Nanobody edits against a bacterial DUF5678 domain-containing protein

The nanobody covers a surface of helices, a strand and loops on its target, a bacterial DUF5678 domain-containing protein. Hydrophobic side chains there lie among charged and polar groups.

Target sequence: MTDKKRFLEKNSILIKEFDRYVLEHPAFANKIPDNALVVMHLEGDDEFNNWAKETAQSVAEKDNPIVYVTITELKPVRSRIEKLKLELAA

Starting binder sequence: EVQLVESGGGVVQPGRSLRLSCAASGFTLSDYYMHWVRQAPGKGLEWIGNIRTIGRPLYNPSLKSLVTISRDDSTNTLYLQMNSLRAEDTAIYYCARSVYFLYGDPGYGVLDYWGKGTLVTVSS

Folding the sequences together gives this model.
């Protein structure tokens, strides 16, 4: 797996989390400038953050302000099971 | 290999509706931001809108009342519904992919893969 592919996979994870955050916090979307290129950073991952910054800078046009969103903490993954029932087969 | 294939173009009368499809392969649509862009004859590219990984589509304000973007994750297919078509809607329609969360018109350098386009002609 190339470094580019690995970074794209991490970026996809982070943008999904960010999209969910924005859906749950609609007032936050008002803070994002029109035509903004929103770049995900994860605190503590310098390699990913450098890749994300350099990639965004290489493709941004003059009408695209670059906005960095640094995720400082992610909640741990938890089970979505709210209720269950255990049944033994005869 | 990443591939995007648009379909559903053709000749349609003014006032009619048309639904375009974009079949994606080599990647999962819901992992990326997907866009529709069009180019009228002799004109530059015009961004129509995008759809995010989760949440509502975002549209070019001048087209918002005329178009709807949707996605079917089970078939990995992106759609563009266009209503009340006019002669000025004659264009080649492209689907394209980006990795960035984009608020508005992306600038076309951020679109890393494009389809070959499907022609829509609105004519009597």

All structures and binding effects described here are computed, not measured. Numbering runs sequentially along each chain and follows no antibody scheme. Each trial edits the parent, meaning the best binder so far, and is compared with it.

1. What is the verdict on glycine in place of Pro106: tighter, looser or the same binding? Result: About the same, by prediction. This CDR3 proline only grazes target Asn64, and glycine brushes target Asn35 and Asn64. Elsewhere, binder Asp31 and Arg52 gain packing on target Ser12 and Asp19, respectively, without a clear benefit. The ring seems dispensable, but the parent stays.

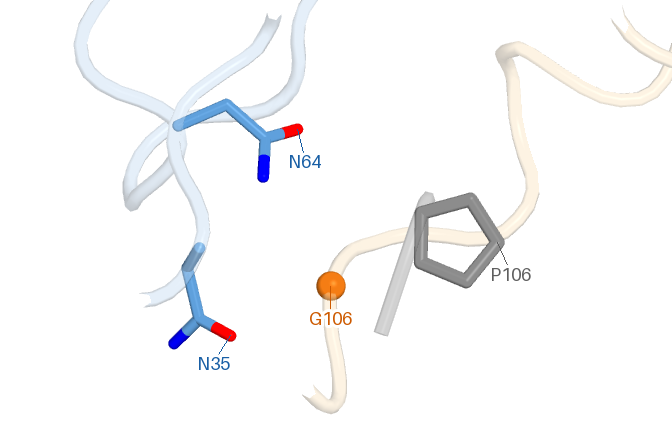
Glycine in place of Pro106 is shown near target Asn35 and Asn64, with the old side chain gray, the new residue orange and target residues blue. Dashes in these pictures mark polar contacts in a single prediction; some don't hold up in repeat predictions, and the text doesn't count them.

2. Is tyrosine in place of Thr53 an upgrade over the parent? Result: No, it is a predicted downgrade. In CDR2, threonine rests against target Ile15 and Lys16 and hydrogen-bonds to target Asp19 through both backbone and side chain. The variant cannot be placed reliably, so its contacts are unknown. An aromatic ring may be too large for this spot against the helix. Thr53 stays.

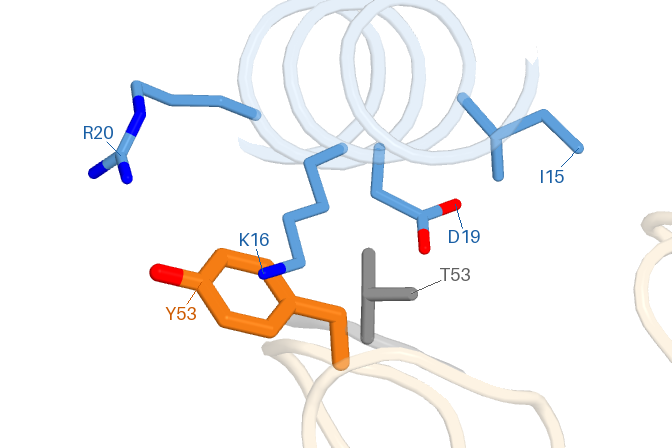
Tyrosine in place of Thr53 is shown with target Ile15, Lys16, Asp19 and Arg20.

3. Where does lysine in place of Gly104 stand relative to the parent? Result: Behind it in predicted binding. The CDR3 glycine makes only glancing contact with target Asn35, and the variant yields no dependable bound structure. The contacts do not explain the loss, though the loop may need glycine's small size or flexibility. Gly104 stays.

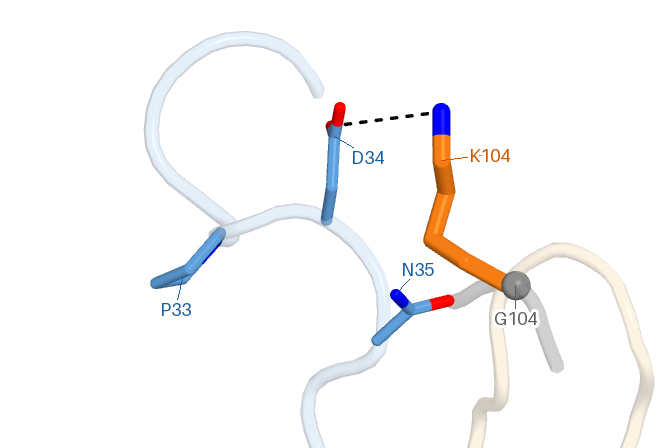
Lysine in place of Gly104 appears beside target Pro33, Asp34 and Asn35.

4. Does lysine in place of Tyr103 gain or lose affinity? Result: It gains predicted affinity. The CDR3 tyrosine lies against target Ile32, and its backbone hydrogen-bonds to the backbones of target Asn35 and Ala36. Lysine keeps that packing, bonds instead to the backbones of target Ala29 and Ile32, and forms a salt bridge with target Asp34. Its positive tip plausibly suits these carbonyls and the nearby acid, outweighing packing lost elsewhere on target Leu8 and Thr55. Lys103 is carried forward.

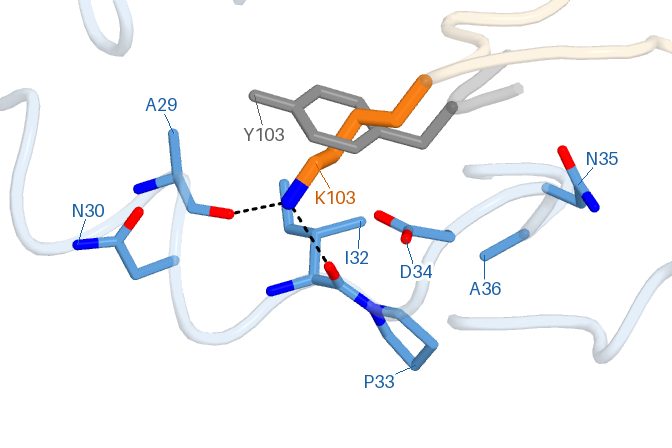
Lysine in place of Tyr103 is shown among target residues including Ala29, Ile32, Asp34, Asn35 and Ala36.

5. With proline in place of Val99, how does the binder compare with the parent? Result: It is predicted to bind better. Both residues make a backbone hydrogen bond from CDR3 to target Asn11, but proline also restores packing on target Leu8. That contact, perhaps with a stiffer loop, may offset two losses: binder Tyr100 leaves target Val39, and binder Phe101 loses its backbone bond with target Val38. Pro99 is carried forward.

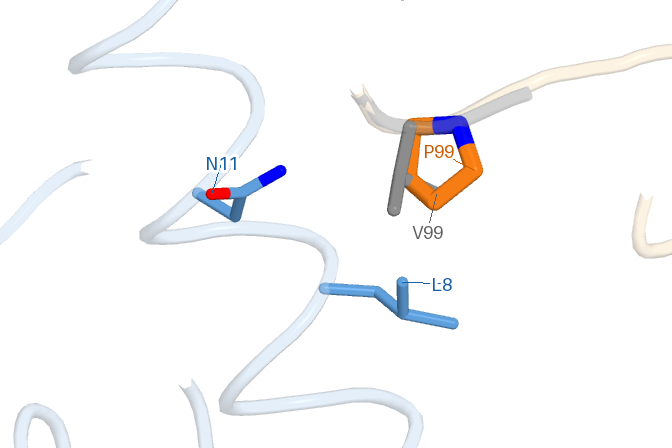
Proline in place of Val99 appears with target Leu8 and Asn11.

6. Briefly, what do glutamate in place of Phe101 and leucine in place of Lys103 do to binding? Result: They impair predicted binding severely. In the parent's CDR3, Phe101 nestles among target Phe18, Val22, Ile32 and Val38, while Lys103 supplies hydrogen bonds and a salt bridge. No trustworthy pose emerges for the variant. A charge facing a hydrophobic patch and the loss of lysine's amine could both hurt, and their effects cannot be separated. Neither edit is kept.

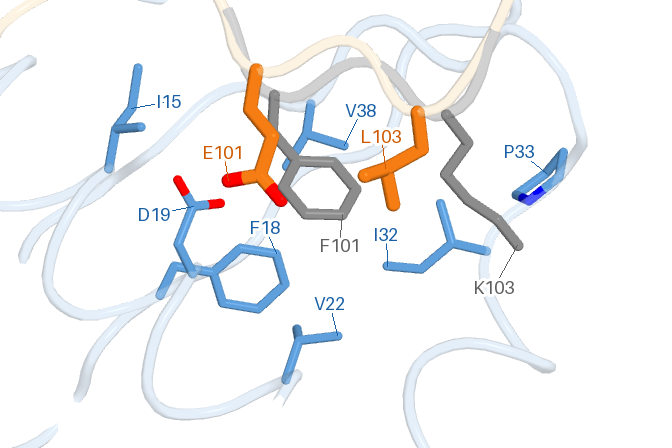
Glutamate in place of Phe101 and leucine in place of Lys103 are shown with target residues including Phe18, Val22, Ile32 and Val38.

7. Is binding tighter, looser or the same with isoleucine in place of Asp31? Result: Looser, as modelled. The CDR1 aspartate contacts target Ser12 and Lys16, making a backbone hydrogen bond to the first and a salt bridge with the second. Isoleucine retains only the packing on the serine, and binder Tyr100 also loses its hydrogen bond to target Ala56. The missing charge pair is a likely cause. Asp31 stays.

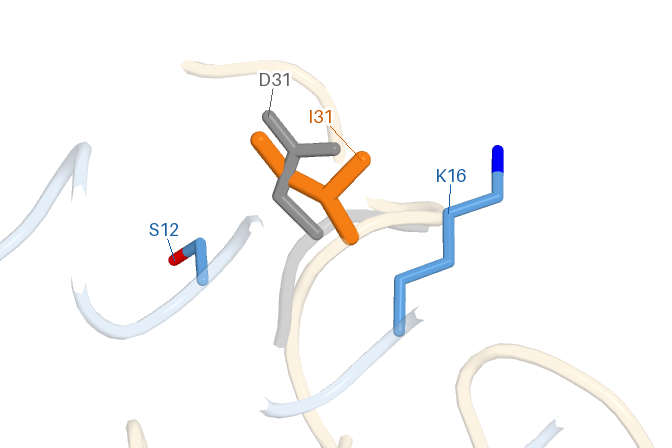
Isoleucine in place of Asp31 appears beside target Ser12 and Lys16.

8. Is glutamine in place of Thr53 an upgrade for binding? Result: No, it is a large predicted downgrade. Glutamine keeps the backbone hydrogen bond to target Asp19 and the packing on target Lys16, adding contact with target Ile15 and a bond to the backbone of target Ser12. However, threonine's side-chain bond to the aspartate disappears, and binder Asp31 no longer packs against the lysine. As with tyrosine, a larger residue seems a poor substitute for a short hydroxyl side chain. Thr53 stays.

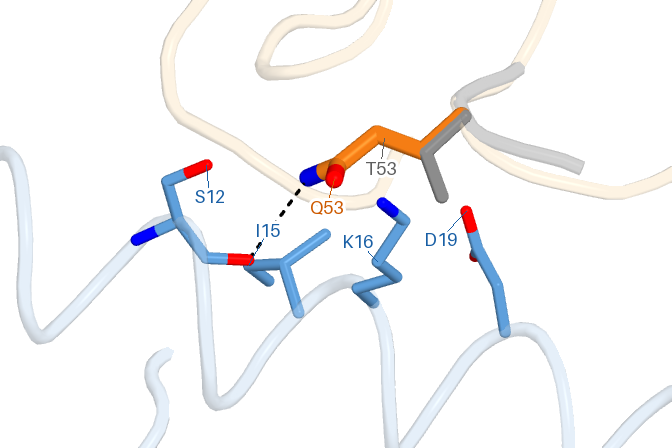
Glutamine in place of Thr53 is shown with target Ser12, Ile15, Lys16 and Asp19.

9. Where does glutamine in place of Pro106 leave the binder relative to the parent? Result: Behind it in computed binding. Proline skims target Asn64, and glutamine only skims target Glu61 and Asn64. Binder Phe101 and Lys103 gain backbone hydrogen bonds, while binder Asp31 loses packing on target Lys16. These shifts offer no clear explanation, and the earlier tolerance of glycine argues against blaming the missing ring alone. Pro106 stays.

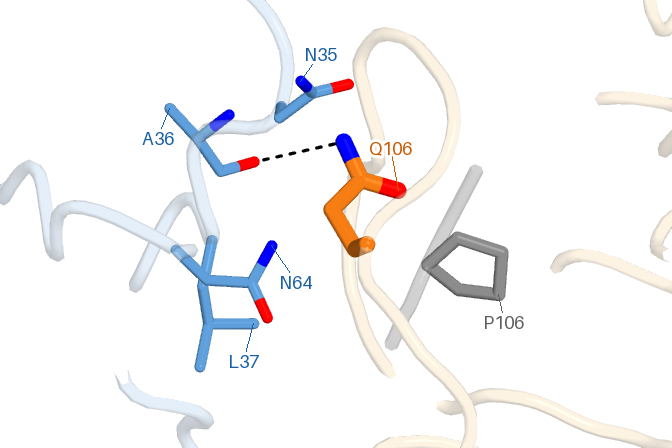
Glutamine in place of Pro106 appears with target Asn35, Ala36, Leu37 and Asn64.

10. Is affinity gained or lost with leucine in place of Gly109? Result: Neither, by prediction. Leucine preserves this CDR3 position's backbone hydrogen bond to target Glu61 and adds packing on target Val59 and Glu61. Binder Val110 also meets that valine. The extra contact brings no evident advantage, so Gly109 stays.

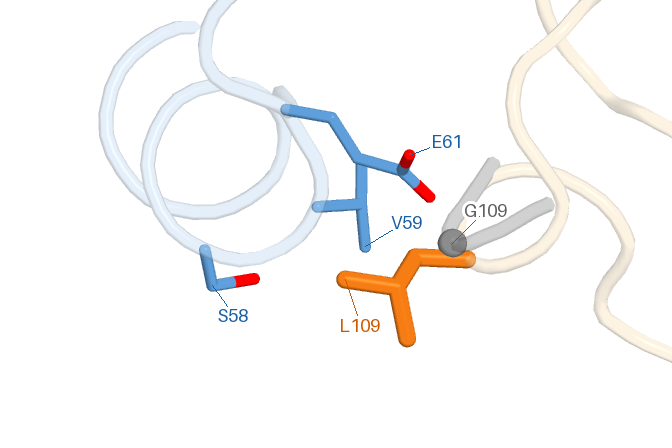
Leucine in place of Gly109 is shown near target Ser58, Val59 and Glu61.

11. With proline in place of Tyr32 and tyrosine in place of Phe101, how does binding compare with the parent's? Result: It is predicted to be far worse. In CDR1, Tyr32 lightly touches target Leu8 and Ser12, whereas proline makes no lasting contact. Binder Tyr101 keeps most of phenylalanine's neighbours and gains a backbone bond with target Val38, but exchanges target Val22 for Asp19. Other contacts form elsewhere, while binder Pro99 loses target Leu8. Proline may distort CDR1, or the added hydroxyl may suit the hydrophobic patch poorly. Neither edit is tested alone, and both are dropped.

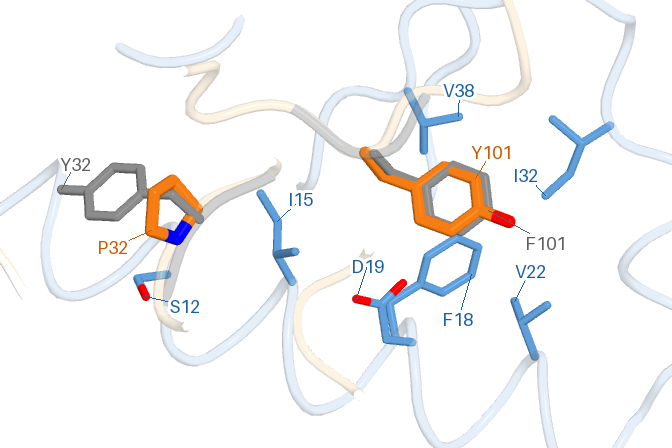
Tyrosine in place of Phe101 and proline in place of Tyr32 appear with target residues including Ser12, Phe18, Asp19 and Val22.

12. In brief, how do glycine in place of Arg52 and proline in place of Gly107 affect binding? Result: They improve predicted binding. Position 52 in CDR2 hardly reaches target Asp19 with either residue. In CDR3, proline settles against target Glu61 and Asn64, which glycine only brushed. Binder Val110 gains target Val59, although binder Leu102 leaves target Leu37 and binder Tyr108 and Gly109 lose backbone bonds to target Glu61. Closer loop packing or removal of a bulky arginine could help, but neither can take sole credit. Both edits are carried forward.

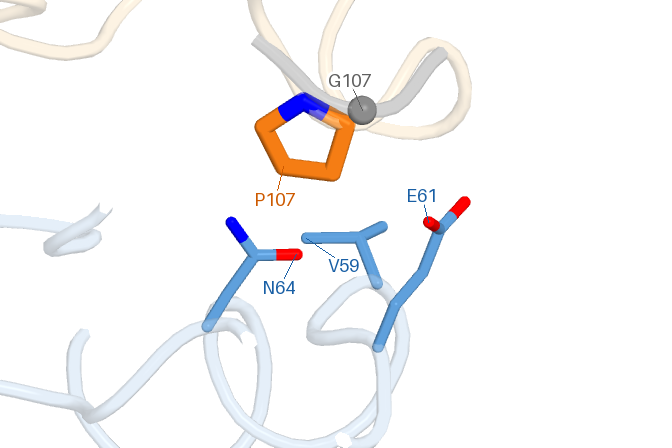
Proline in place of Gly107 is shown with target Val59, Glu61 and Asn64.

13. What is the verdict on asparagine in place of Leu58: tighter, looser or the same? Result: Modelled binding is about the same. Neither residue at this CDR2 position holds a steady contact with the target, which probably explains why a polar replacement matters so little. Leu58 stays.

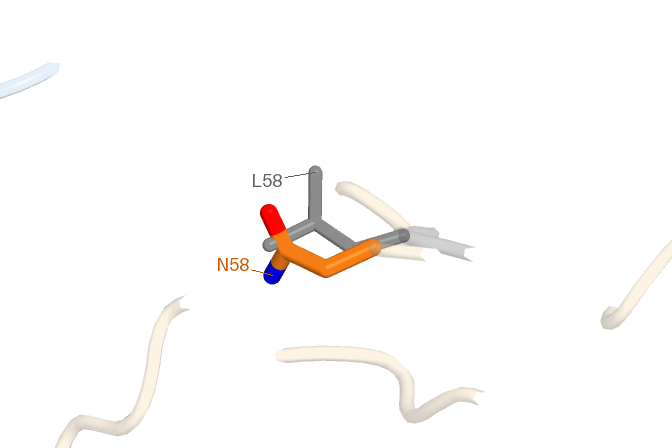
Asparagine in place of Leu58 is shown with no target residue close enough to draw.

14. Is asparagine in place of Leu58, together with serine in place of Pro107, an upgrade? Result: No, it is a predicted sideways move. Binder position 58 again stays clear of the target. Serine keeps the packing on target Glu61 and trades proline's packing on target Asn64 for hydrogen bonds, while binder Gly104 gains a backbone bond with target Asp34. Polar contacts may compensate for the ring. The parent stays.

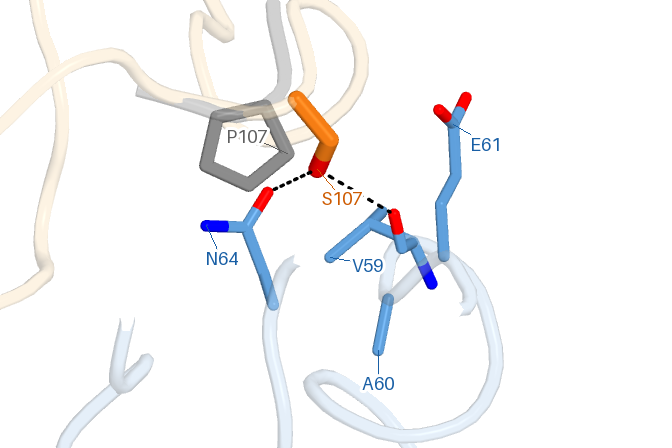
Serine in place of Pro107 appears beside target Val59, Ala60, Glu61 and Asn64.

15. Where does a variant with serine in place of Pro107 and proline in place of Tyr108 stand? Result: Level with the parent in predicted binding. Serine again hydrogen-bonds to target Asn64, and the new proline gives up only tyrosine's faint touch on target Glu61. The binder gains contacts with target Asn35, Ala36 and Val38 but loses some packing on target Leu8 and Val59. These changes appear to balance, and neither edit is kept.

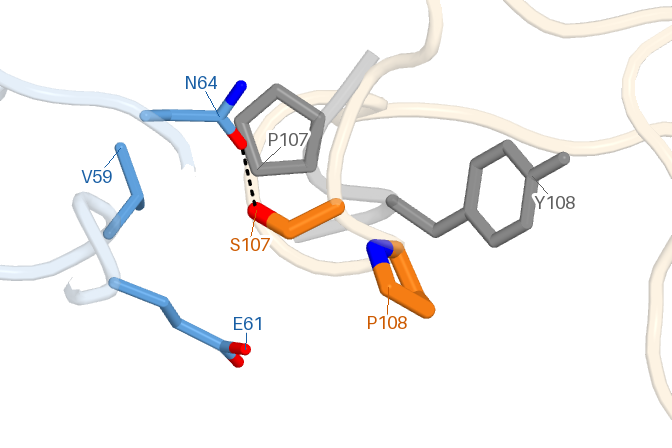
Serine in place of Pro107 and proline in place of Tyr108 are shown with target Val59, Glu61 and Asn64.

16. Does the binder gain or lose affinity with leucine in place of Asp31 and threonine in place of Pro107? Result: It loses predicted affinity. Leucine keeps the backbone bond to target Ser12 but forfeits aspartate's packing and its salt bridge with target Lys16. Threonine preserves proline's contacts and adds a hydrogen bond to target Asn64. The earlier isoleucine result makes binder position 31 the likelier cause, though this pair cannot establish it. The parent stays.

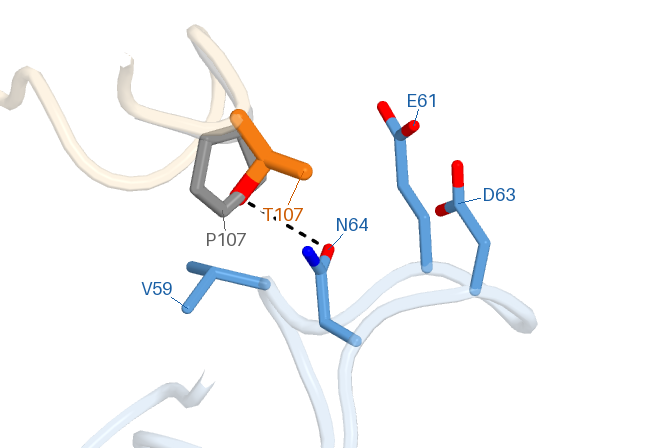
Threonine in place of Pro107 appears with target Val59, Glu61, Asp63 and Asn64.

The best design comes from trial 12 and carries Gly52, Pro99, Lys103 and Pro107. It is predicted to bind far better than the starting design, with a confidently modelled interface.

Final binder sequence: EVQLVESGGGVVQPGRSLRLSCAASGFTLSDYYMHWVRQAPGKGLEWIGNIGTIGRPLYNPSLKSLVTISRDDSTNTLYLQMNSLRAEDTAIYYCARSPYFLKGDPPYGVLDYWGKGTLVTVSS

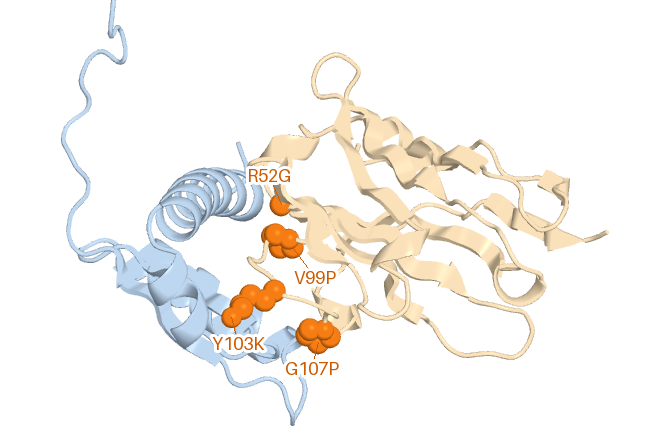
The whole final complex shows the target in pale blue and the binder in pale orange, with side chains that differ from the start as orange spheres.

Along the target's helical face, the predictions favor an acidic side chain at binder position 31 opposite target Lys16, and a compact threonine at position 53, which joins binder Tyr33 in hydrogen-bonding to target Asp19. In CDR3, they favor proline at 99 against target Leu8, phenylalanine at 101 in the hydrophobic patch, and lysine at 103 reaching target Asp34 and nearby backbone carbonyls. Binder Tyr100 and Val110, never varied, cover target Leu37 and Val59.

Binder Gly52 and Pro107 are favored as a pair, with serine apparently tolerated at 107, while binder positions 58, 108 and 109 show some latitude. The predictions argue against hydrophobic replacements at binder position 31, larger residues at 53, lysine at 104 and glutamine at 106. They also suggest keeping position 101 nonpolar, although that evidence comes only from paired edits.